# Nanobody substitutions at an interface with L-rhamnose mutarotase

The target was L-rhamnose mutarotase from Acidobacteriota: MPRYAFKLRIKPEAVEEYEIEHKRVWPELLAKLKSVGISDYSIFRRGQDLTLVLRVDDFDRAWDELDRDPVNQKWQQFMGRLFEPVPDQHNGERFAMLQEVFYLE

The starting nanobody, numbered sequentially along its chain, was: EVKLVESGGGLVQPGGSLRLSCAASGFPVSNVINGWYRQTPGKQRDLVADISRSGSTYYGDSVKGRFTISRDNTKNTVYLQMNSLKPEDTAVYYCARIDVNYLAPETYWGQGTQVTVSS

The two are predicted to dock like this:
Amino acid sequence: MPRYAFKLRIKPEAVEEYEIEHKRVWPELLAKLKSVGISDYSIFRRGQDLTLVLRVDDFDRAWDELDRDPVNQKWQQFMGRLFEPVPDQHNGERFAMLQEVFYLE
Amino acid sequence: EVKLVESGGGLVQPGGSLRLSCAASGFPVSNVINGWYRQTPGKQRDLVADISRSGSTYYGDSVKGRFTISRDNTKNTVYLQMNSLKPEDTAVYYCARIDVNYLAPETYWGQGTQVTVSS
């Protein structure tokens, strides 16, 4: 199962709220993430910078399903206010994707 | 400014067909979710069909097999072909653009077009 990693950036004043909300992620959203085949999903933070790492067989299909899901839509609207642009994200990209350059099982 | 303009609604007999169009201006119809919703008085808007950024389609159970959503990027237009129409399909139909940009998730709506299925 392939791994994917991408970056997000949170506003400086939003760090505390971001961490609080990720300790109590809605159970229905957790179930939806699993239902689209996502596993081993971690979010790492340093300052305003987030690195998200996960496994899924088909990233684009999974996010097509998540984008349609009403629970995920509400979560994104709720959380969207905490984010600011990632400086090197290209126009039209869903996320600033990282290229995997090394993996040890 | 994002603008969505629906057209193609009207009165049709049961079993008939209509094609709804949604002309978008301000931004391309690619790279967002385009959807059709419908609403009857006193009820919330129900999802009828959508087409994802990648081009995959979804249909509500009550319309699957009868309705087809499509997108023409060159005309910046989204279509809903509605066949085998039933009285239960009577509603105001809204075109929607769902911007899934995590920075500014937003849903944009058209003004709506009335579809009436009556003998």

All structures were predicted, and each outcome came from comparing computed interfaces rather than from measurement.

## CDR2 and CDR3 against the target's helices and loops

The first step, Ser54Gly in CDR2, was predicted to be harmful. Ser54 had formed a hydrogen bond with target Asp64, and glycine has no hydroxyl to offer that carboxylate. This loss was a plausible cause, although the variant could not be placed reliably on the target. The starting design remained the parent sequence, the best so far and the basis for the next comparison.

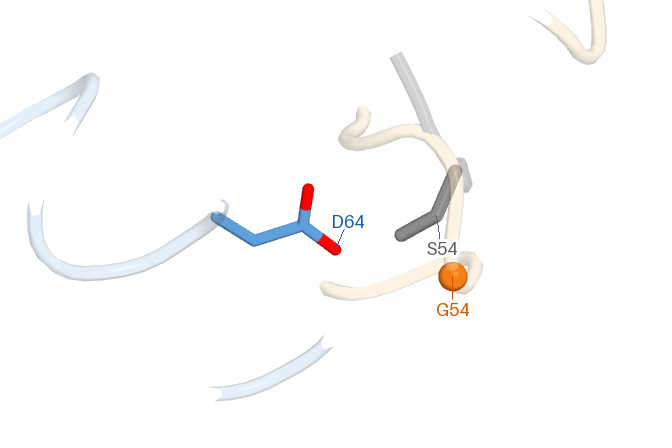
Ser54Gly is shown beside target Asp64, with the old residue in gray, the new one in orange and the target in blue. The close-ups each come from a single predicted structure, whose polar contacts are dashed; the text goes by what most predictions agree on, which may be fewer bonds.

Combining Ser52Gly and Ser54Tyr in CDR2 with Leu103Phe in CDR3 was also predicted to be harmful, and the set was dropped. Both serines had donated hydrogen bonds to target Asp64, while binder Leu103 had rested against target Phe83, Glu84 and Pro85. With no dependable model of the new complex, the damage could not be traced to any one substitution.

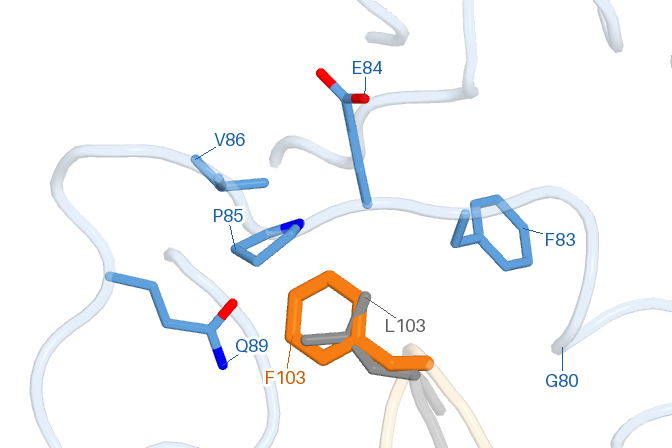
Leu103Phe is overlaid on the parent's pose near target Phe83, Glu84 and Pro85.

The next step joined Ser54His, Thr57Trp and Pro105Gln, and the prediction was again harmful. In the parent sequence, which was retained, Ser54 bonded to target Asp64, Thr57 grazed target Arg68, and Pro105 in CDR3 lay against target Gln76 and Gln77. Each replacement was larger, so crowding was possible, but the variant's position was too uncertain to tell.

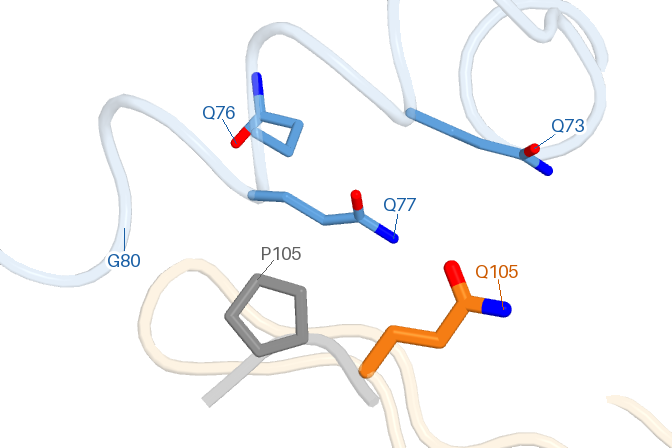
Pro105Gln appears with target Gln73, Gln76, Gln77 and Gly80.

Arg53Asp, Tyr102Trp and Leu103Met were together predicted to be harmful and were discarded. Binder Arg53 had pressed against target Arg94 despite their shared positive charge, so an aspartate might have seemed a better partner. However, the step also altered Leu103 and replaced Tyr102, which had nestled among target Leu8, Phe83 and Phe95 and hydrogen-bonded to target Gln89. No clear arrangement emerged to separate these effects.

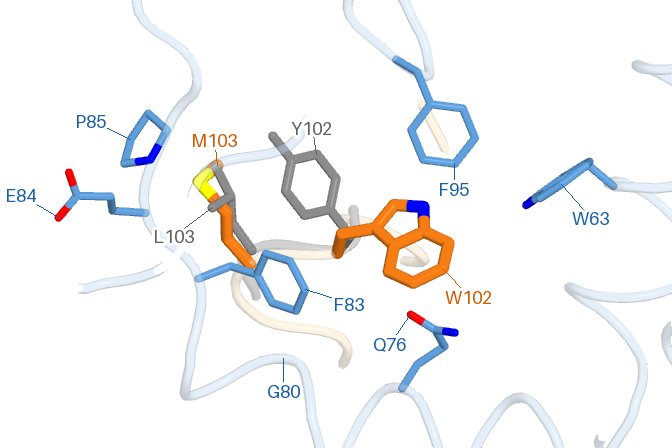
Tyr102Trp and Leu103Met are drawn near target Phe83, Glu84, Pro85 and Phe95.

## CDR3 beside the target's helices

Pro105His was predicted to be harmless but brought no gain, so proline stayed. Histidine leaned on target Gln76 and Gln77 as proline had, which suggested that this polar patch did not require proline's rigid ring.

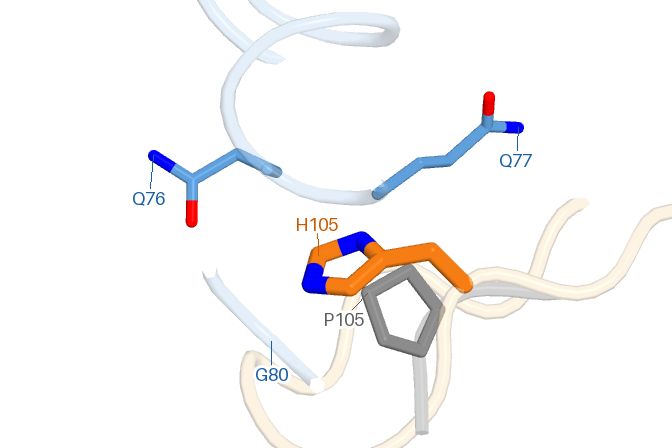
Pro105His is shown next to target Gln76, Gln77 and Gly80.

For Val100Phe, the predicted effect was harmful, and valine was kept. Its compact side chain had sat against target Asp67. A phenyl ring may have been too bulky there, though the variant gave no trustworthy structure in which to check.

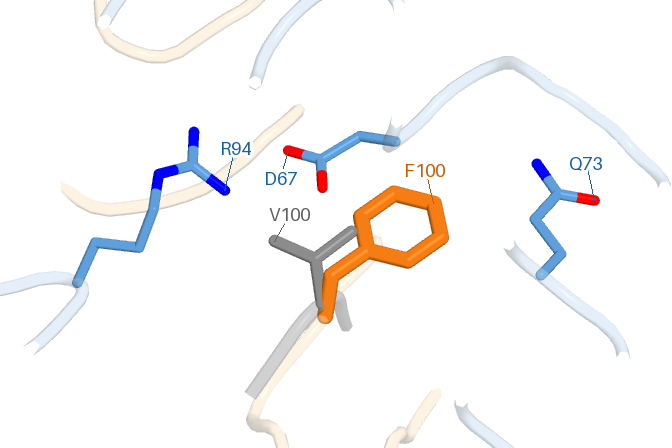
Val100Phe appears among target Asp67, Gln73 and Arg94.

## CDR1 near target Asp67

Ile33Leu was predicted to be helpful and entered the parent sequence. Isoleucine had packed against target Asp67, whereas leucine reached target Arg68 as well. The two side chains are the same size, but leucine branches farther from the backbone, which may have given a closer fit along this helix.

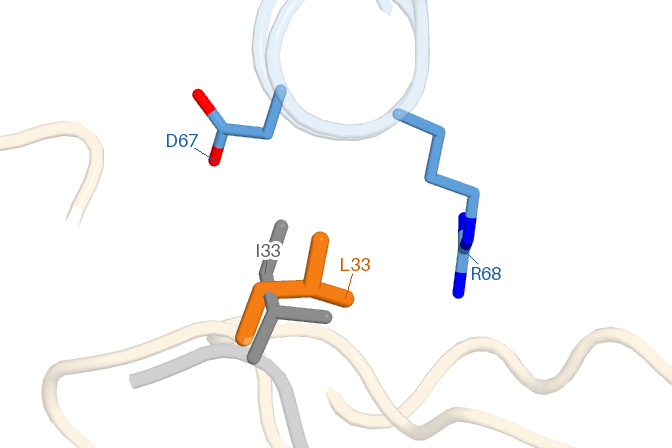
Ile33Leu is drawn with target Asp67 and Arg68.

## CDR3 near target Gly80

Ala104Gly came next, was predicted to be very helpful, and was carried forward. Alanine had made no consistent contact, and glycine only brushed target Gln76 and Gly80. The gains appeared nearby: binder Val100 and Pro105 now met target Gln73, and binder Tyr102 formed a hydrogen bond to the backbone of target Val86. Glycine takes little room and permits unusual backbone angles, so it probably let the loop settle more closely.

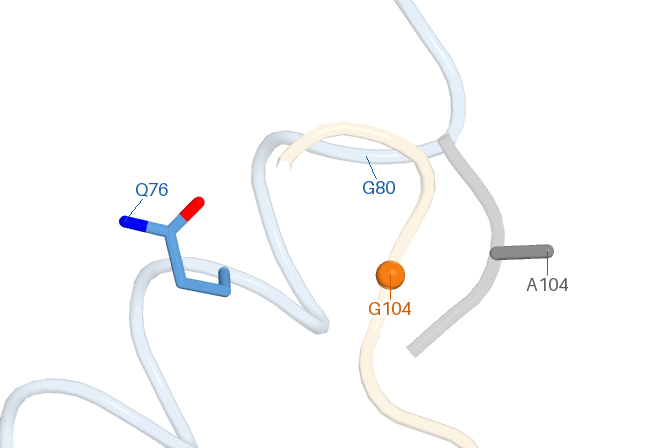
Ala104Gly is shown facing target Gln76 and Gly80.

## CDR1 and CDR2 around target Asp64 and Gly92

Asn31Thr, Ser52Gly and Tyr58Arg were predicted to be helpful as a group, and all joined the parent sequence. Thr31 sat more firmly against target Gly92 than asparagine had. Arg58 lay against target Arg68, which tyrosine had by then only skimmed, although this brought like charges together.

Gly52 gave up the serine's hydrogen bond to target Asp64, but that aspartate gained bonds from the backbone of binder Arg53 and from binder Ser56, while binder Ser54 reached target Asp60. A small rearrangement of CDR2 may have repaid the loss, but no single substitution could be credited.

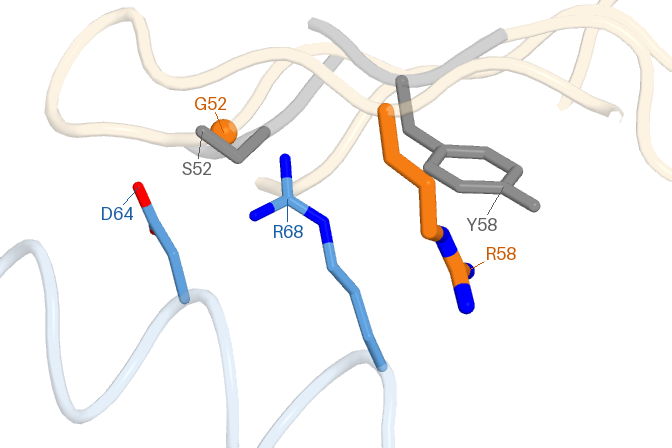
Ser52Gly and Tyr58Arg appear beside target Asp64 and Arg68.

## The target's Phe83 patch and Arg68 helix

Tyr102Ile was predicted to be very harmful and was rejected. Tyrosine had covered target Leu8, Phe83, Pro85 and Phe95 while hydrogen-bonding to target Gln89 and the Val86 backbone. Isoleucine kept only the packing with Leu8 and Pro85. Binder Val100 gained a backbone bond to target Arg94, but both it and binder Leu103 lost some packing. Hydrophobicity alone apparently could not replace a broad ring with a polar tip.

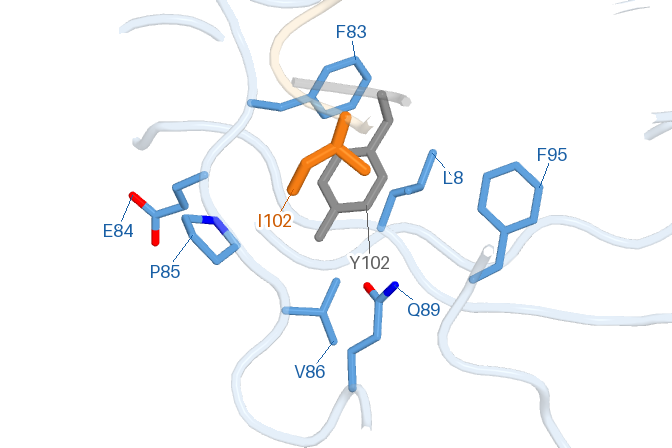
Tyr102Ile is drawn among target Leu8, Phe83, Pro85, Val86, Gln89 and Phe95.

In CDR2, pairing Ser56Asp with Arg58Asp had a strongly harmful predicted effect, and neither was kept. Asp56 formed salt bridges with target Arg61 and Arg68, and Asp58 still touched Arg68 without the former repulsion. Yet the hydrogen bond from Ser56 to target Asp64 vanished, and Asp56 sat close to target Glu65. Because this helix carried both acids and bases, added negative charge may have cost more than it gained.

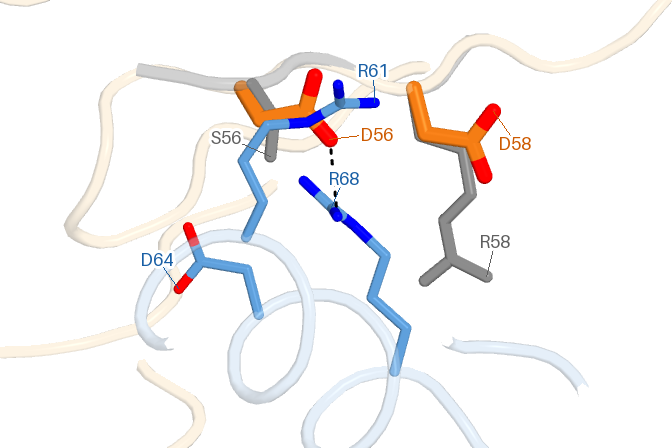
Ser56Asp and Arg58Asp are shown with target Arg61, Asp64 and Arg68.

The step to Tyr102Asn was predicted to be harmful, leaving tyrosine in place. Asparagine touched target Leu8 and Phe83 but lost Pro85, Phe95 and the hydrogen bonds to Val86 and Gln89. Neighboring CDR3 residues also lost packing, although binder Val100 again bonded to target Arg94. A small polar side chain seemed to lack the reach and surface this patch needed.

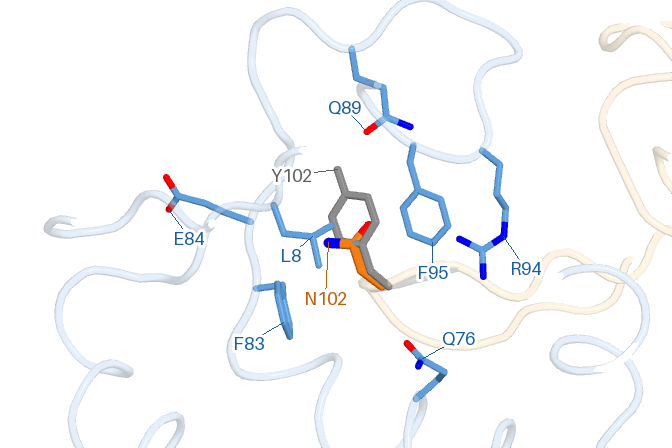
Tyr102Asn appears near target Leu8, Phe83, Gln89 and Phe95.

Thr57Arg was predicted to be neutral and was not adopted. Old and new side chains alike made only glancing contact with target Arg68, which probably explained why extra length and charge mattered so little.

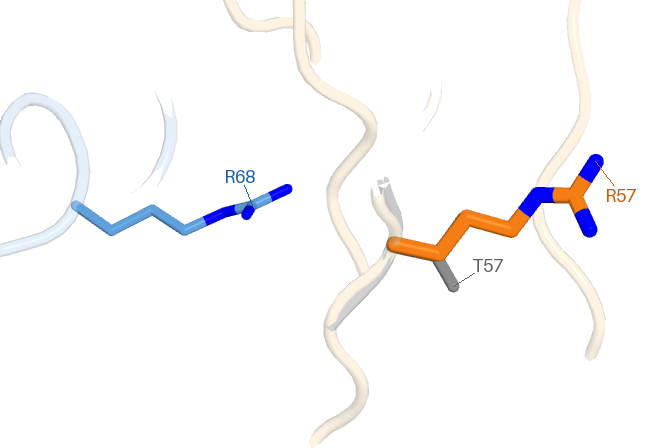
Thr57Arg is drawn beside target Arg68.

With Ser54Lys, the prediction was harmful, so serine remained. Ser54 had touched target Asp60 and Arg61 and held target Asp64 through both side-chain and backbone hydrogen bonds. Lysine retained only the Asp60 contact. As with glycine earlier, the missing hydroxyl was a likely cause, and a complementary charge did not appear to make up for it.

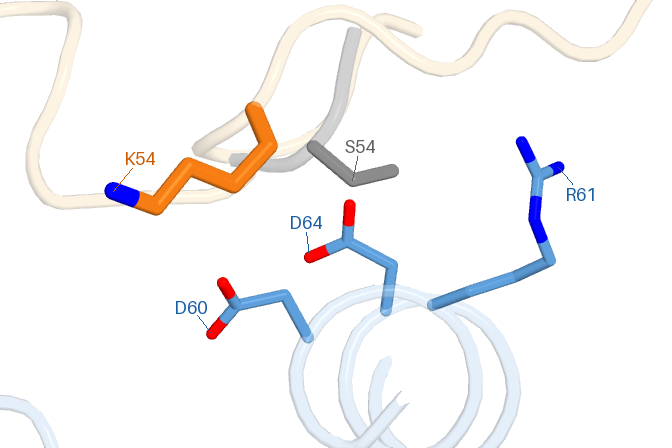
Ser54Lys is shown against target Asp60, Arg61 and Asp64.

Back in CDR3, Leu103Glu was predicted to be harmful and was set aside. Leucine had lain across target Phe83, Glu84 and Pro85, whereas glutamate merely grazed target Gln76 and Gly80. Among other shifts, binder Tyr102 lost contact with target Leu8. A carboxylate probably fitted poorly on a largely nonpolar patch beside another glutamate.

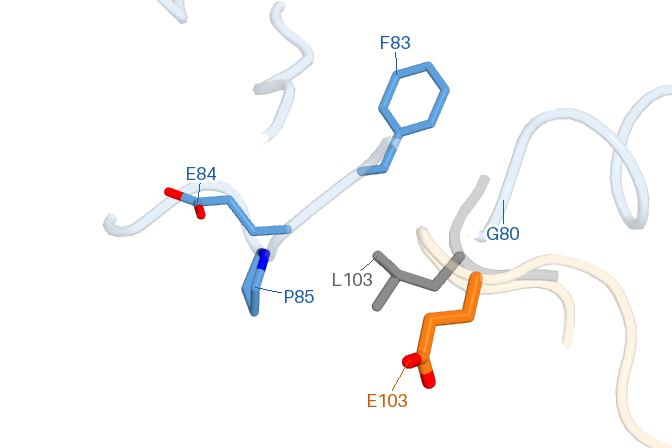
Leu103Glu appears with target Gly80, Phe83, Glu84 and Pro85.

Gly52Asp and Arg53Glu, made together, were predicted to be severely harmful, and the parent sequence stood. Gly52 had lightly touched target Asp64 and Arg68. Arg53 had hydrogen-bonded to target Asp64 and the Gly92 backbone while resting against target Arg94. New acids near Asp64 may have been repelled, but the variant had no reliable placement to confirm this.

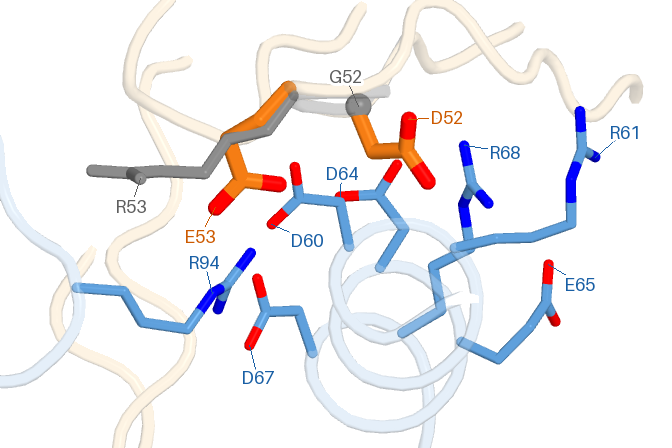
Gly52Asp and Arg53Glu are overlaid on the parent's pose near target Asp64, Arg68 and Arg94.

## CDR1 and CDR3's glutamine contacts

Pro28Ala with Pro105Val was predicted to be helpful, and both passed into the parent sequence. Position 28 in CDR1 made no lasting contact before or after. Val105 kept the packing with target Gln73 and traded that with Gln76 and Gln77 for a backbone hydrogen bond to Gln77, while binder Thr31 lost its packing against target Gly92. Replacing proline frees a backbone NH, which could explain the new bond, but a contribution from Ala28 could not be excluded.

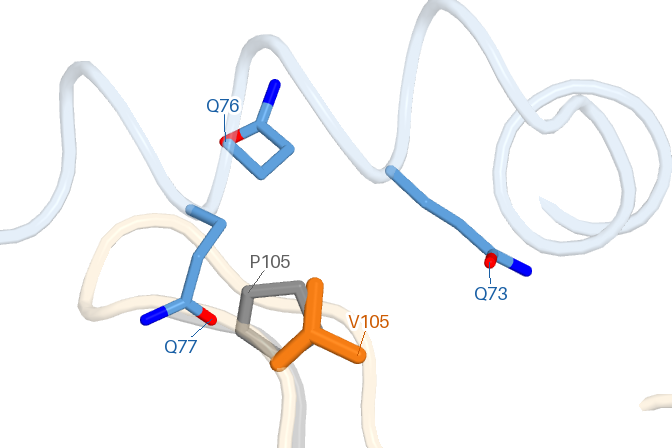
Pro105Val is drawn alongside target Gln73, Gln76 and Gln77.

## The base of CDR2

Asp50Trp was predicted to be very harmful, and aspartate was retained. Tryptophan still lay against target Arg68 but could not replace the salt bridge to it, and binder Ser56 lost its backbone bond to the same arginine. A new salt bridge between binder Arg58 and target Glu65 seemingly did not compensate.

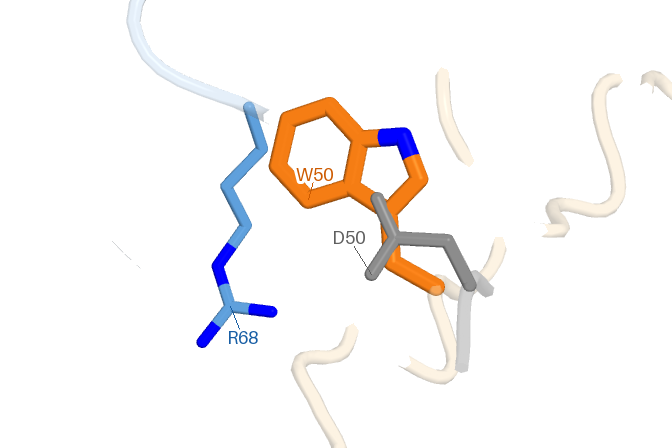
Asp50Trp is shown beside target Arg68.

## The whole interface

The best design carried Pro28Ala, Asn31Thr, Ile33Leu, Ser52Gly, Tyr58Arg, Ala104Gly and Pro105Val. Its interface was modelled with confidence and predicted to be far better than that of the starting nanobody.

Its sequence was: EVKLVESGGGLVQPGGSLRLSCAASGFAVSTVLNGWYRQTPGKQRDLVADIGRSGSTRYGDSVKGRFTISRDNTKNTVYLQMNSLKPEDTAVYYCARIDVNYLGVETYWGQGTQVTVSS

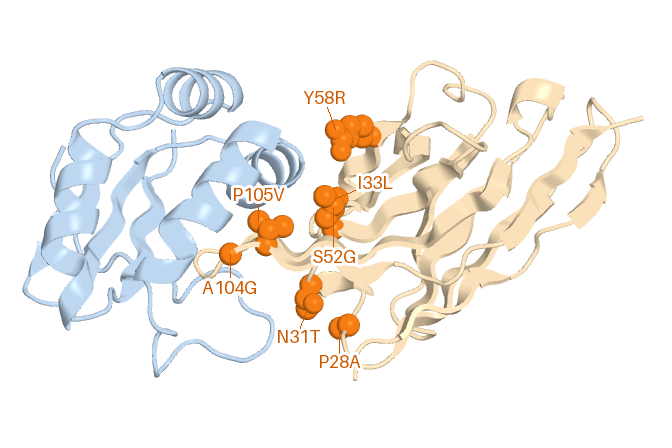
The final complex is shown with the target in pale blue, the binder in pale orange and side chains that differ from the start as orange spheres.

In CDR3, the predictions favored tyrosine at 102, combining ring packing with hydrogen bonds, and nonpolar leucine at 103 over the target's Phe83 patch. Around them, they favored compact valine at 100, glycine at 104 and, in combination with Ala28, valine at 105. Along the target's charged helix, they favored binder Leu33 for packing, acidic Asp50 for target Arg68, and the small hydroxyl side chains of Ser54 and Ser56 for target Asp64. Binder Gly52 and Arg53 belonged to this arrangement too, though they, like Ser56, were changed only in combinations.

The predictions argued against bulky rings at binder positions 50 and 100, smaller side chains at 102, a carboxylate at 103, and pairs of added acids in CDR2. Overall, they favored close fit and well-placed hydrogen bonds over simple matching of opposite charges.